# A nanobody against an SseB N-terminal domain protein

The nanobody covers a surface made of two exposed strand edges, a short loop and the face of a neighboring helix. That surface belongs to an SseB protein N-terminal domain-containing protein from Streptosporangiaceae, and the sequence shown may be just one domain of it. All structures, and whether each change helps or hurts binding, are computational predictions that no experiment has checked.

Target: MSDIPLFVPIRIGASFLSLRLFRTPSGTRTAVAFSSSARLAEVLGAEQPWTRISEPGLRGLLQDLGVVGVVVDPTVTPVQRVA

Starting nanobody: QVQLVESGGGLVQPGGSLRLSCAASGFNIDDFMMAWFRQAPGKEREGVSWLIIKYGMATYVDSVKDRFTISRHNANNTVYLQMNMLKPEDTAIYYCAAGRRSGRPGVTYGAHYWGQGTQVTVSS

Predicted complex (target, then binder):
Amino acid sequence: MSDIPLFVPIRIGASFLSLRLFRTPSGTRTAVAFSSSARLAEVLGAEQPWTRISEPGLRGLLQDLGVVGVVVDPTVTPVQRVA
Amino acid sequence: QVQLVESGGGLVQPGGSLRLSCAASGFNIDDFMMAWFRQAPGKEREGVSWLIIKYGMATYVDSVKDRFTISRHNANNTVYLQMNMLKPEDTAIYYCAAGRRSGRPGVTYGAHYWGQGTQVTVSS
Repeated sequence: MSDIPLFVPIRIGASFLSLRLFRTPSGTRTAVAFSSSARLAEVLGAEQPWTRISEPGLRGLLQDLGVVGVVVDPTVTPVQRVA
Repeated sequence: QVQLVESGGGLVQPGGSLRLSCAASGFNIDDFMMAWFRQAPGKEREGVSWLIIKYGMATYVDSVKDRFTISRHNANNTVYLQMNMLKPEDTAIYYCAAGRRSGRPGVTYGAHYWGQGTQVTVSS
């Protein structure tokens, strides 16, 4: 219903932009999203770049990437990254 | 065939505003990441803002957050960069760029097409 924004971690390179993904212990790729940039910084660090995206936008992006997992407002840092 | 043409640059005083335009031809911007880069004299070119139109995802480097807004006008196949509260350190040639998703695992959009650039000068 509401288009309340989500905040997602990204990686910015010299000429590229990527969504930062994580892996579960089973090896499945998952996205992580936060209800605020402050919560993102608490979990992933103040230096972690992020962007704002609507929930429908994120779902569409994840679908096109073949990523089925998403966790909103995790309280602990996921242990693995996916480039 | 693919062409990006920037316009809207100029001389402005600190605190002022400018709106840059990037008119695209030869492709539909809806399928691309559109981006603005800038290059100050003696510096490396750096990314400023990115828009992935399909997902409504707009991204900014920290130094321009809350001052710059990237947007689009679908009727004209054009992307804009609204620049407010301009500072002398924003002085640079601003380039429009475009790229597609690479198709590799993970999300990677890279700039493949570049415009000629438009000069923005913020004089103190």

Residues are numbered sequentially along each chain, not by an antibody scheme.

In the starting model, CDR2 runs along the target strand carrying T51 and reaches the helix around D64. CDR3 pairs with the target backbone at S15 and L17 and also touches the helix. Each candidate is built from the best design so far, the incumbent, and compared with it.

## The strand edges and the helix face

Candidate 1 combines T59N in CDR2 with T108S in CDR3 and ranks far worse. T59 rests against target L17 and T51 and hydrogen-bonds to T51. Asparagine bonds to the backbone of target W50 instead and leaves L17, while S108 shifts from target F16 to S18. Both substitutions remove a threonine methyl group, so lost nonpolar contact is a plausible cause.

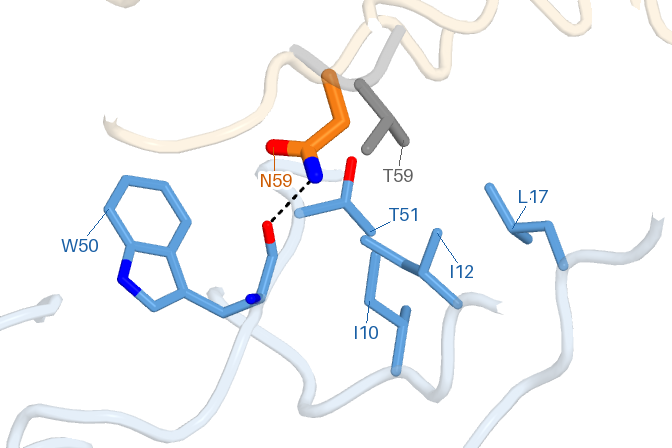
T59N near target I10, I12, L17, W50 and T51, with the old side chain gray, the new one orange and target residues blue. These views use one predicted model apiece and draw its polar contacts as dashes; the text counts only contacts that most of the models share.

Candidate 2, with R101K and G110S in CDR3, ranks about level and is not kept. R101 lies against target D64 and L65 and bonds to the D64 backbone, whereas lysine only grazes them. Serine, like glycine, hardly reaches target S15 and F16. The arginine's contacts appear to contribute little.

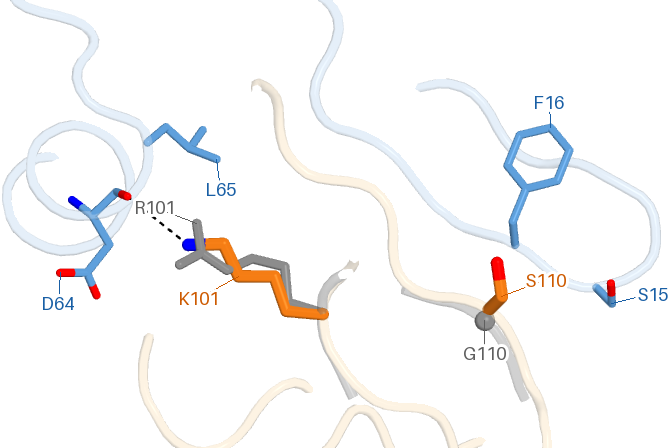
R101K and G110S with target S15, F16, D64 and L65.

With K54H in CDR2 and Y109V in CDR3, candidate 3 comes out behind in the prediction. Histidine, shorter than lysine and mostly neutral, gives up the salt bridge to target D64. Valine loses the backbone pairing with target L17, and binder Y55 slips off target G57. Either substitution could be responsible.

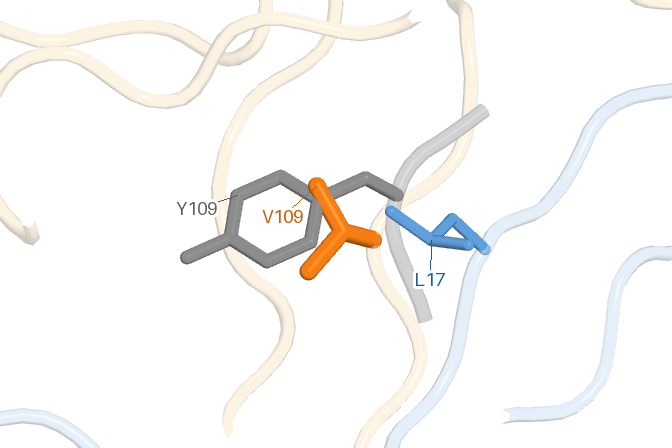
Y109V beside target L17.

Candidate 4 carries Y55L and T59Q in CDR2 and G106V in CDR3, and is computed to be strongly unfavorable. In the incumbent, Y55 covers target G57, G60 and L61 and hydrogen-bonds to D64, T59 holds the strand, and G106 is peripheral. The candidate has no reliable pose, so its contacts cannot be read. Glycines leave a flat patch on a helix, which may suit a ring better than a branched leucine.

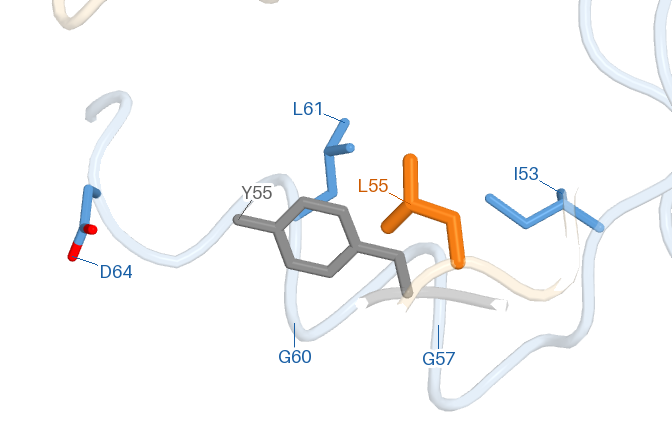
Y55L with target I53, G57, G60, L61 and D64.

Candidate 5 introduces A58T in CDR2 and V107T in CDR3, and the modelled interface improves. T58 keeps alanine's backbone bond to target T51 and adds main-chain pairing with R52. V107 sits among target L19, L61 and L65; threonine stays against L65 and pairs with the L19 backbone. Threonine is comfortable in extended strands, and the added pairing may outweigh the lost packing, including that of binder T59 against target T51. This becomes the incumbent.

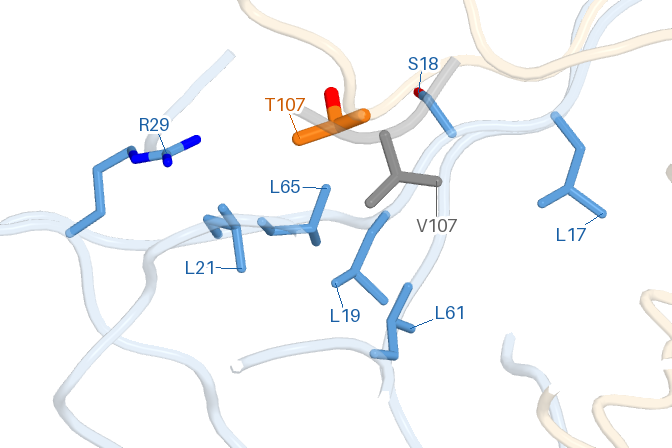
V107T among target L17, S18, L19, L21, R29, L61 and L65.

## Side chains along the paired backbones

Candidate 6 makes Y55K in CDR2 with Y109E and A111V in CDR3, and ranks far worse. The replaced residues cover the target helix and pair with target L17 and S15, respectively. The model cannot place this variant with confidence, so it is only an inference that charges are poor replacements for these rings.

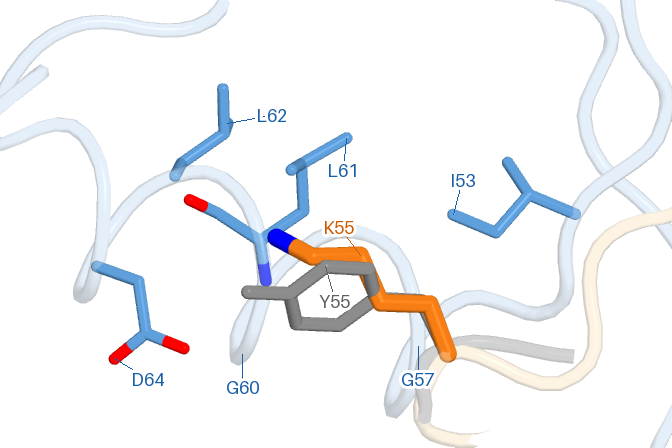
Y55K, laid onto the earlier design's pose, with target I53, G57, G60, L61, L62 and D64.

Candidate 7, with T58R in CDR2 plus R101Y and Y109R in CDR3, comes out far behind. R58 loses the pairing with target R52, R109 has no stable partner, and residue 101 moves from target L65 to L61. Binder T107 also lets go of target L19, and framework K65 leaves target W50. Backbone pairing thus frays along both strand edges, which probably matters more than the shift on the helix.

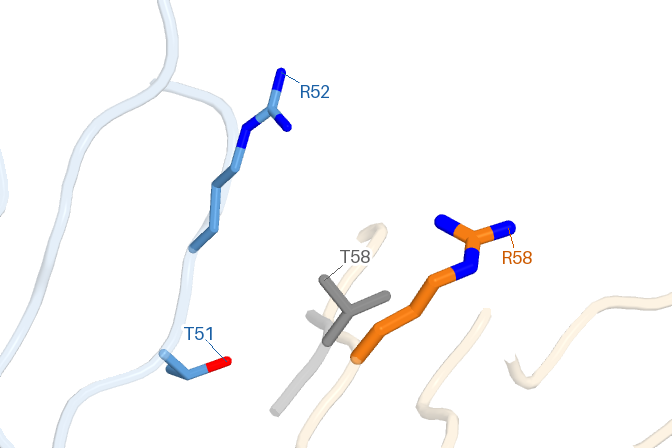
T58R beside target T51 and R52.

In candidate 8, W50Y and T58Q in CDR2 join Y109L in CDR3, and the modelled interface deteriorates. Binder Y50 still touches target I12 and L17, and L109 preserves the L17 backbone bond. Q58, however, loses the pairing with target R52. That loss or the smaller ring at binder position 50 may explain the result, though contacts gained elsewhere blur the picture.

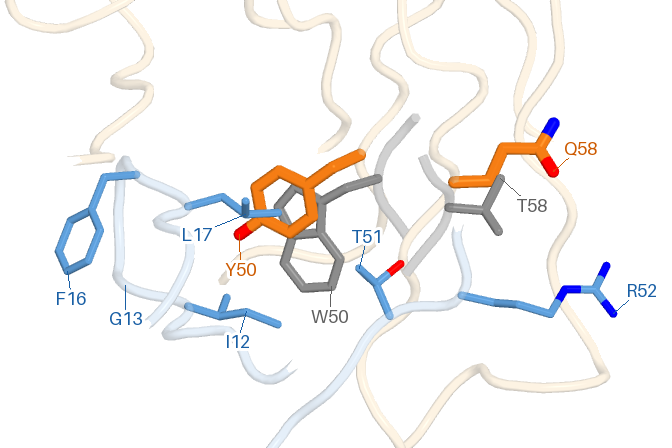
W50Y and T58Q with target I12, G13, F16, L17, T51 and R52.

Candidate 9 changes consecutive CDR3 residues, Y109F, G110E and A111I, and ranks better. The backbone bonds to target L17 and S15 survive, and each side chain gains a contact: F109 with target L61, E110 with F16, and I111 with S15, which framework F37 no longer touches. Fuller packing over an intact backbone seems the likely benefit, but no substitution can be credited alone. All three are carried forward.

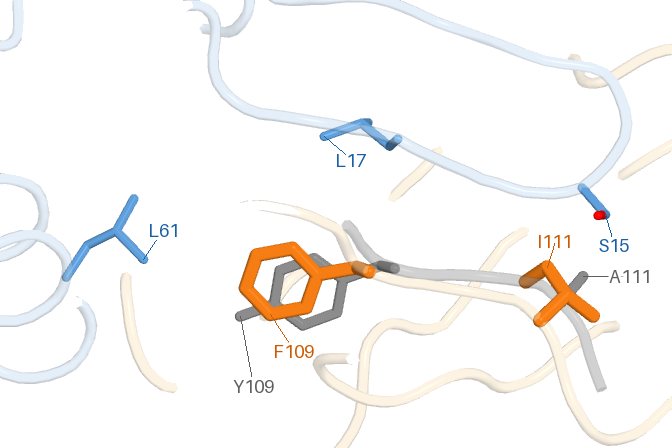
Y109F and A111I with target S15, L17 and L61.

## CDR2 where the target strand meets the helix

Candidate 10 puts K54H, Y55W and T58W into CDR2 and falls far behind in the prediction. W58 keeps its backbone bonds and leans on target R52. H54 loses the salt bridge to target D64, W55 loses G60 and D64 while bonding to S54, and binder T59 releases target L17 and T51. A new salt bridge from binder R101 to target D64 apparently cannot compensate.

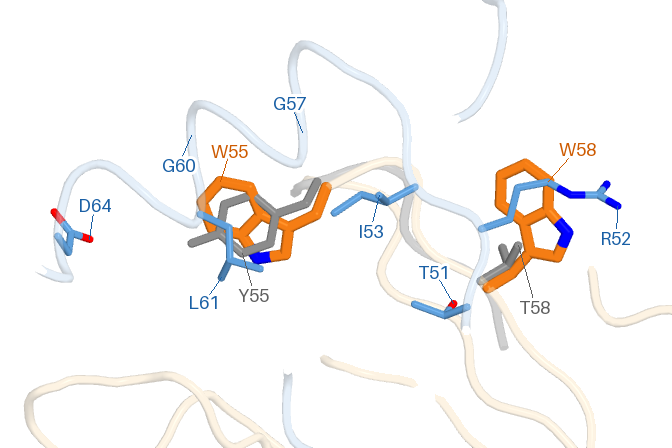
Y55W and T58W with target T51, R52, I53, G57, G60, L61 and D64.

Candidate 11, pairing W50I with G56L in CDR2, is computed to be unfavorable. Leucine reaches target S54, which glycine only brushes. Isoleucine keeps target L17 but cannot span to I12 as tryptophan does, and binder T59 also leaves L17. Thinner cover of this hydrophobic patch may outweigh new framework contacts at target A14 and S15.

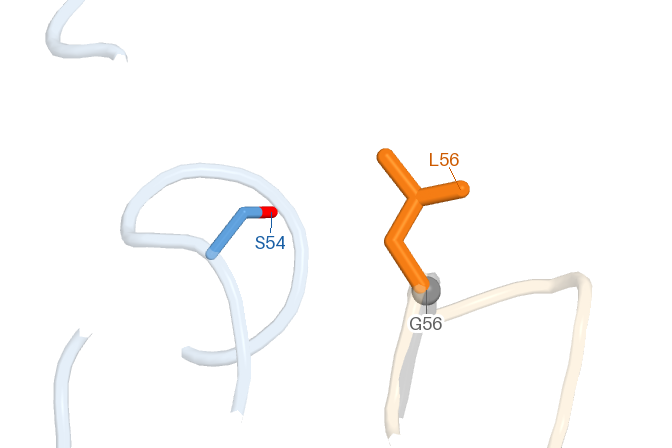
G56L beside target S54.

Candidate 12 has G56V in CDR2 with R101K and G106D in CDR3; the ranking is essentially unchanged, and the incumbent stays. V56 gains packing and a main-chain bond with target S54. K101 loses target L65, D106 finds no lasting partner, and binder T107 and T108 loosen from target L19, L21 and F16. Gains in one loop may cancel losses in the other.

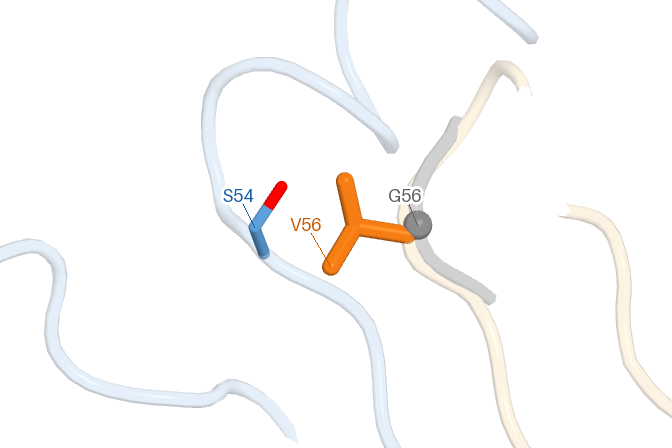
G56V beside target S54.

## The helix and the hydrophobic surface beside it

For candidate 13, Y55K in CDR2 comes with T107Q and T108I in CDR3, and the modelled interface deteriorates sharply. K55 forms a salt bridge to target D64, but binder K54 loses its own, and the ring's contacts with target G60 and L61 are gone. CDR3 seems to slip in register: G106 takes over the pairing with target L19 from residue 107, and I108 pairs with target L17. Here new bonds largely displace existing ones.

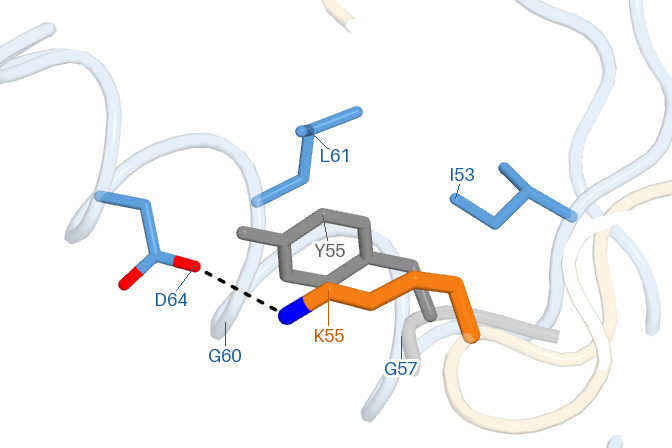
Y55K with target I53, G57, G60, L61 and D64.

Candidate 14, with I52L in CDR2 and G99L in CDR3, comes out ahead in the prediction. Neither original residue touches the target consistently. L52 now meets target L61, which binder F109 relinquishes, and L99 lies against target F16. The pair probably helps by covering nonpolar surface from previously idle positions, and both enter the incumbent.

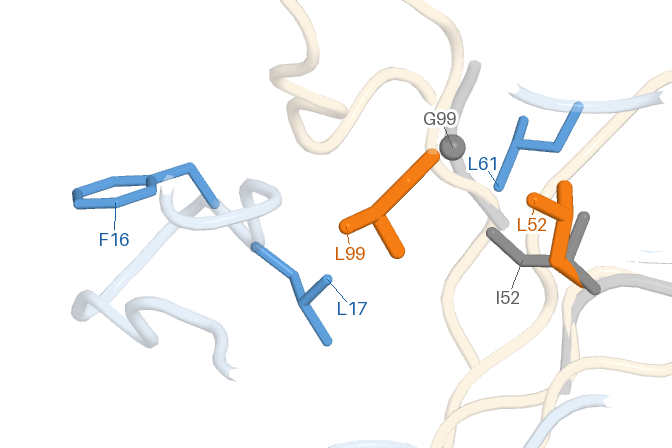
G99L and I52L with target F16, L17 and L61.

Candidate 15 combines K54R in CDR2 with L99R and I111M in CDR3 and ranks far worse. Although it keeps the positive charge, R54 does not reproduce the salt bridge to target D64. R99 abandons target F16, and M111 retains only the backbone bond to target S15. Binder R101 also leaves the helix. These long, flexible side chains may simply fit less well than those they replace.

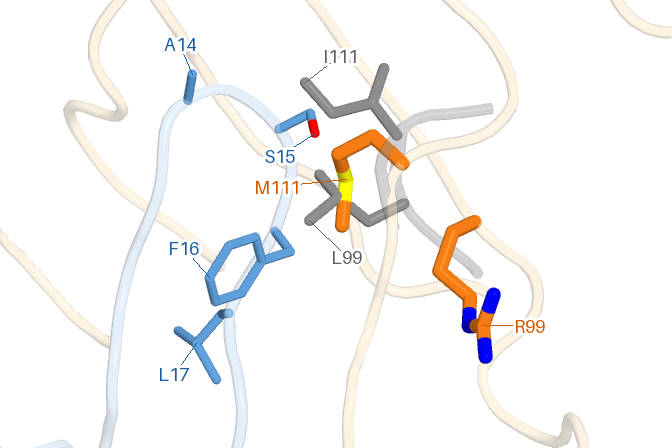
I111M and L99R with target A14, S15, F16 and L17.

Candidate 16 brings Y55D and G56S in CDR2 together with F109R in CDR3, and is computed to be strongly unfavorable. D55 still touches target G57 and L61 but loses G60 and D64. S56 remains marginal, and R109 keeps the backbone bond to target L17. Binder K54 and R101 both disengage from target D64, consistent with repulsion between that carboxylate and the new aspartate.

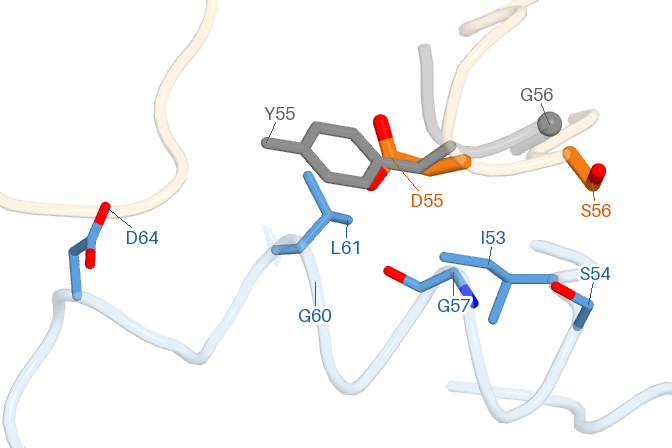
Y55D and G56S with target I53, S54, G57, G60, L61 and D64.

## The whole interface

The best design is candidate 14, which carries I52L, A58T, G99L, V107T, Y109F, G110E and A111I. It ranks far better than the start, and its interface is predicted with confidence.

Final nanobody: QVQLVESGGGLVQPGGSLRLSCAASGFNIDDFMMAWFRQAPGKEREGVSWLLIKYGMTTYVDSVKDRFTISRHNANNTVYLQMNMLKPEDTAIYYCAALRRSGRPGTTFEIHYWGQGTQVTVSS

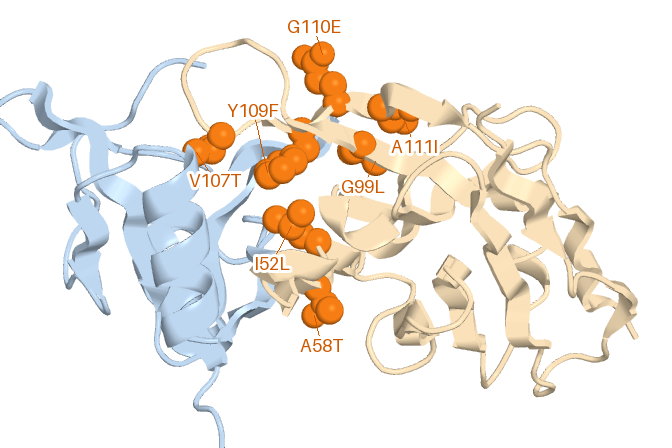
The final complex, with the target pale blue, the binder pale orange and side chains that differ from the start as orange spheres.

The predictions favor a binder that pairs with both strand edges: binder position 58 with target T51 and R52, and positions 107, 109 and 111 with target L19, L17 and the adjoining S15. Threonine suits binder positions 58, 59, 107 and 108. Around this backbone pairing, the models prefer nonpolar cover, with binder W50 over target I12 and L17, L52 against target L61, and L99 against target F16, along with phenylalanine at 109 and isoleucine at 111. On the helix, they favor binder Y55 lying across the glycine patch and K54 bridging to target D64.

Every candidate that replaces binder W50, K54, Y55 or T59 ranks lower, as does every one with a charged or aliphatic residue at 109, while lysine at 101 appears tolerated. Since substitutions always come in groups, these preferences are inferences. On balance, the predictions favor adding hydrophobic contact from unused positions and avoiding changes that shift the strand pairing, put charge against nonpolar patches or disturb the contacts at target D64.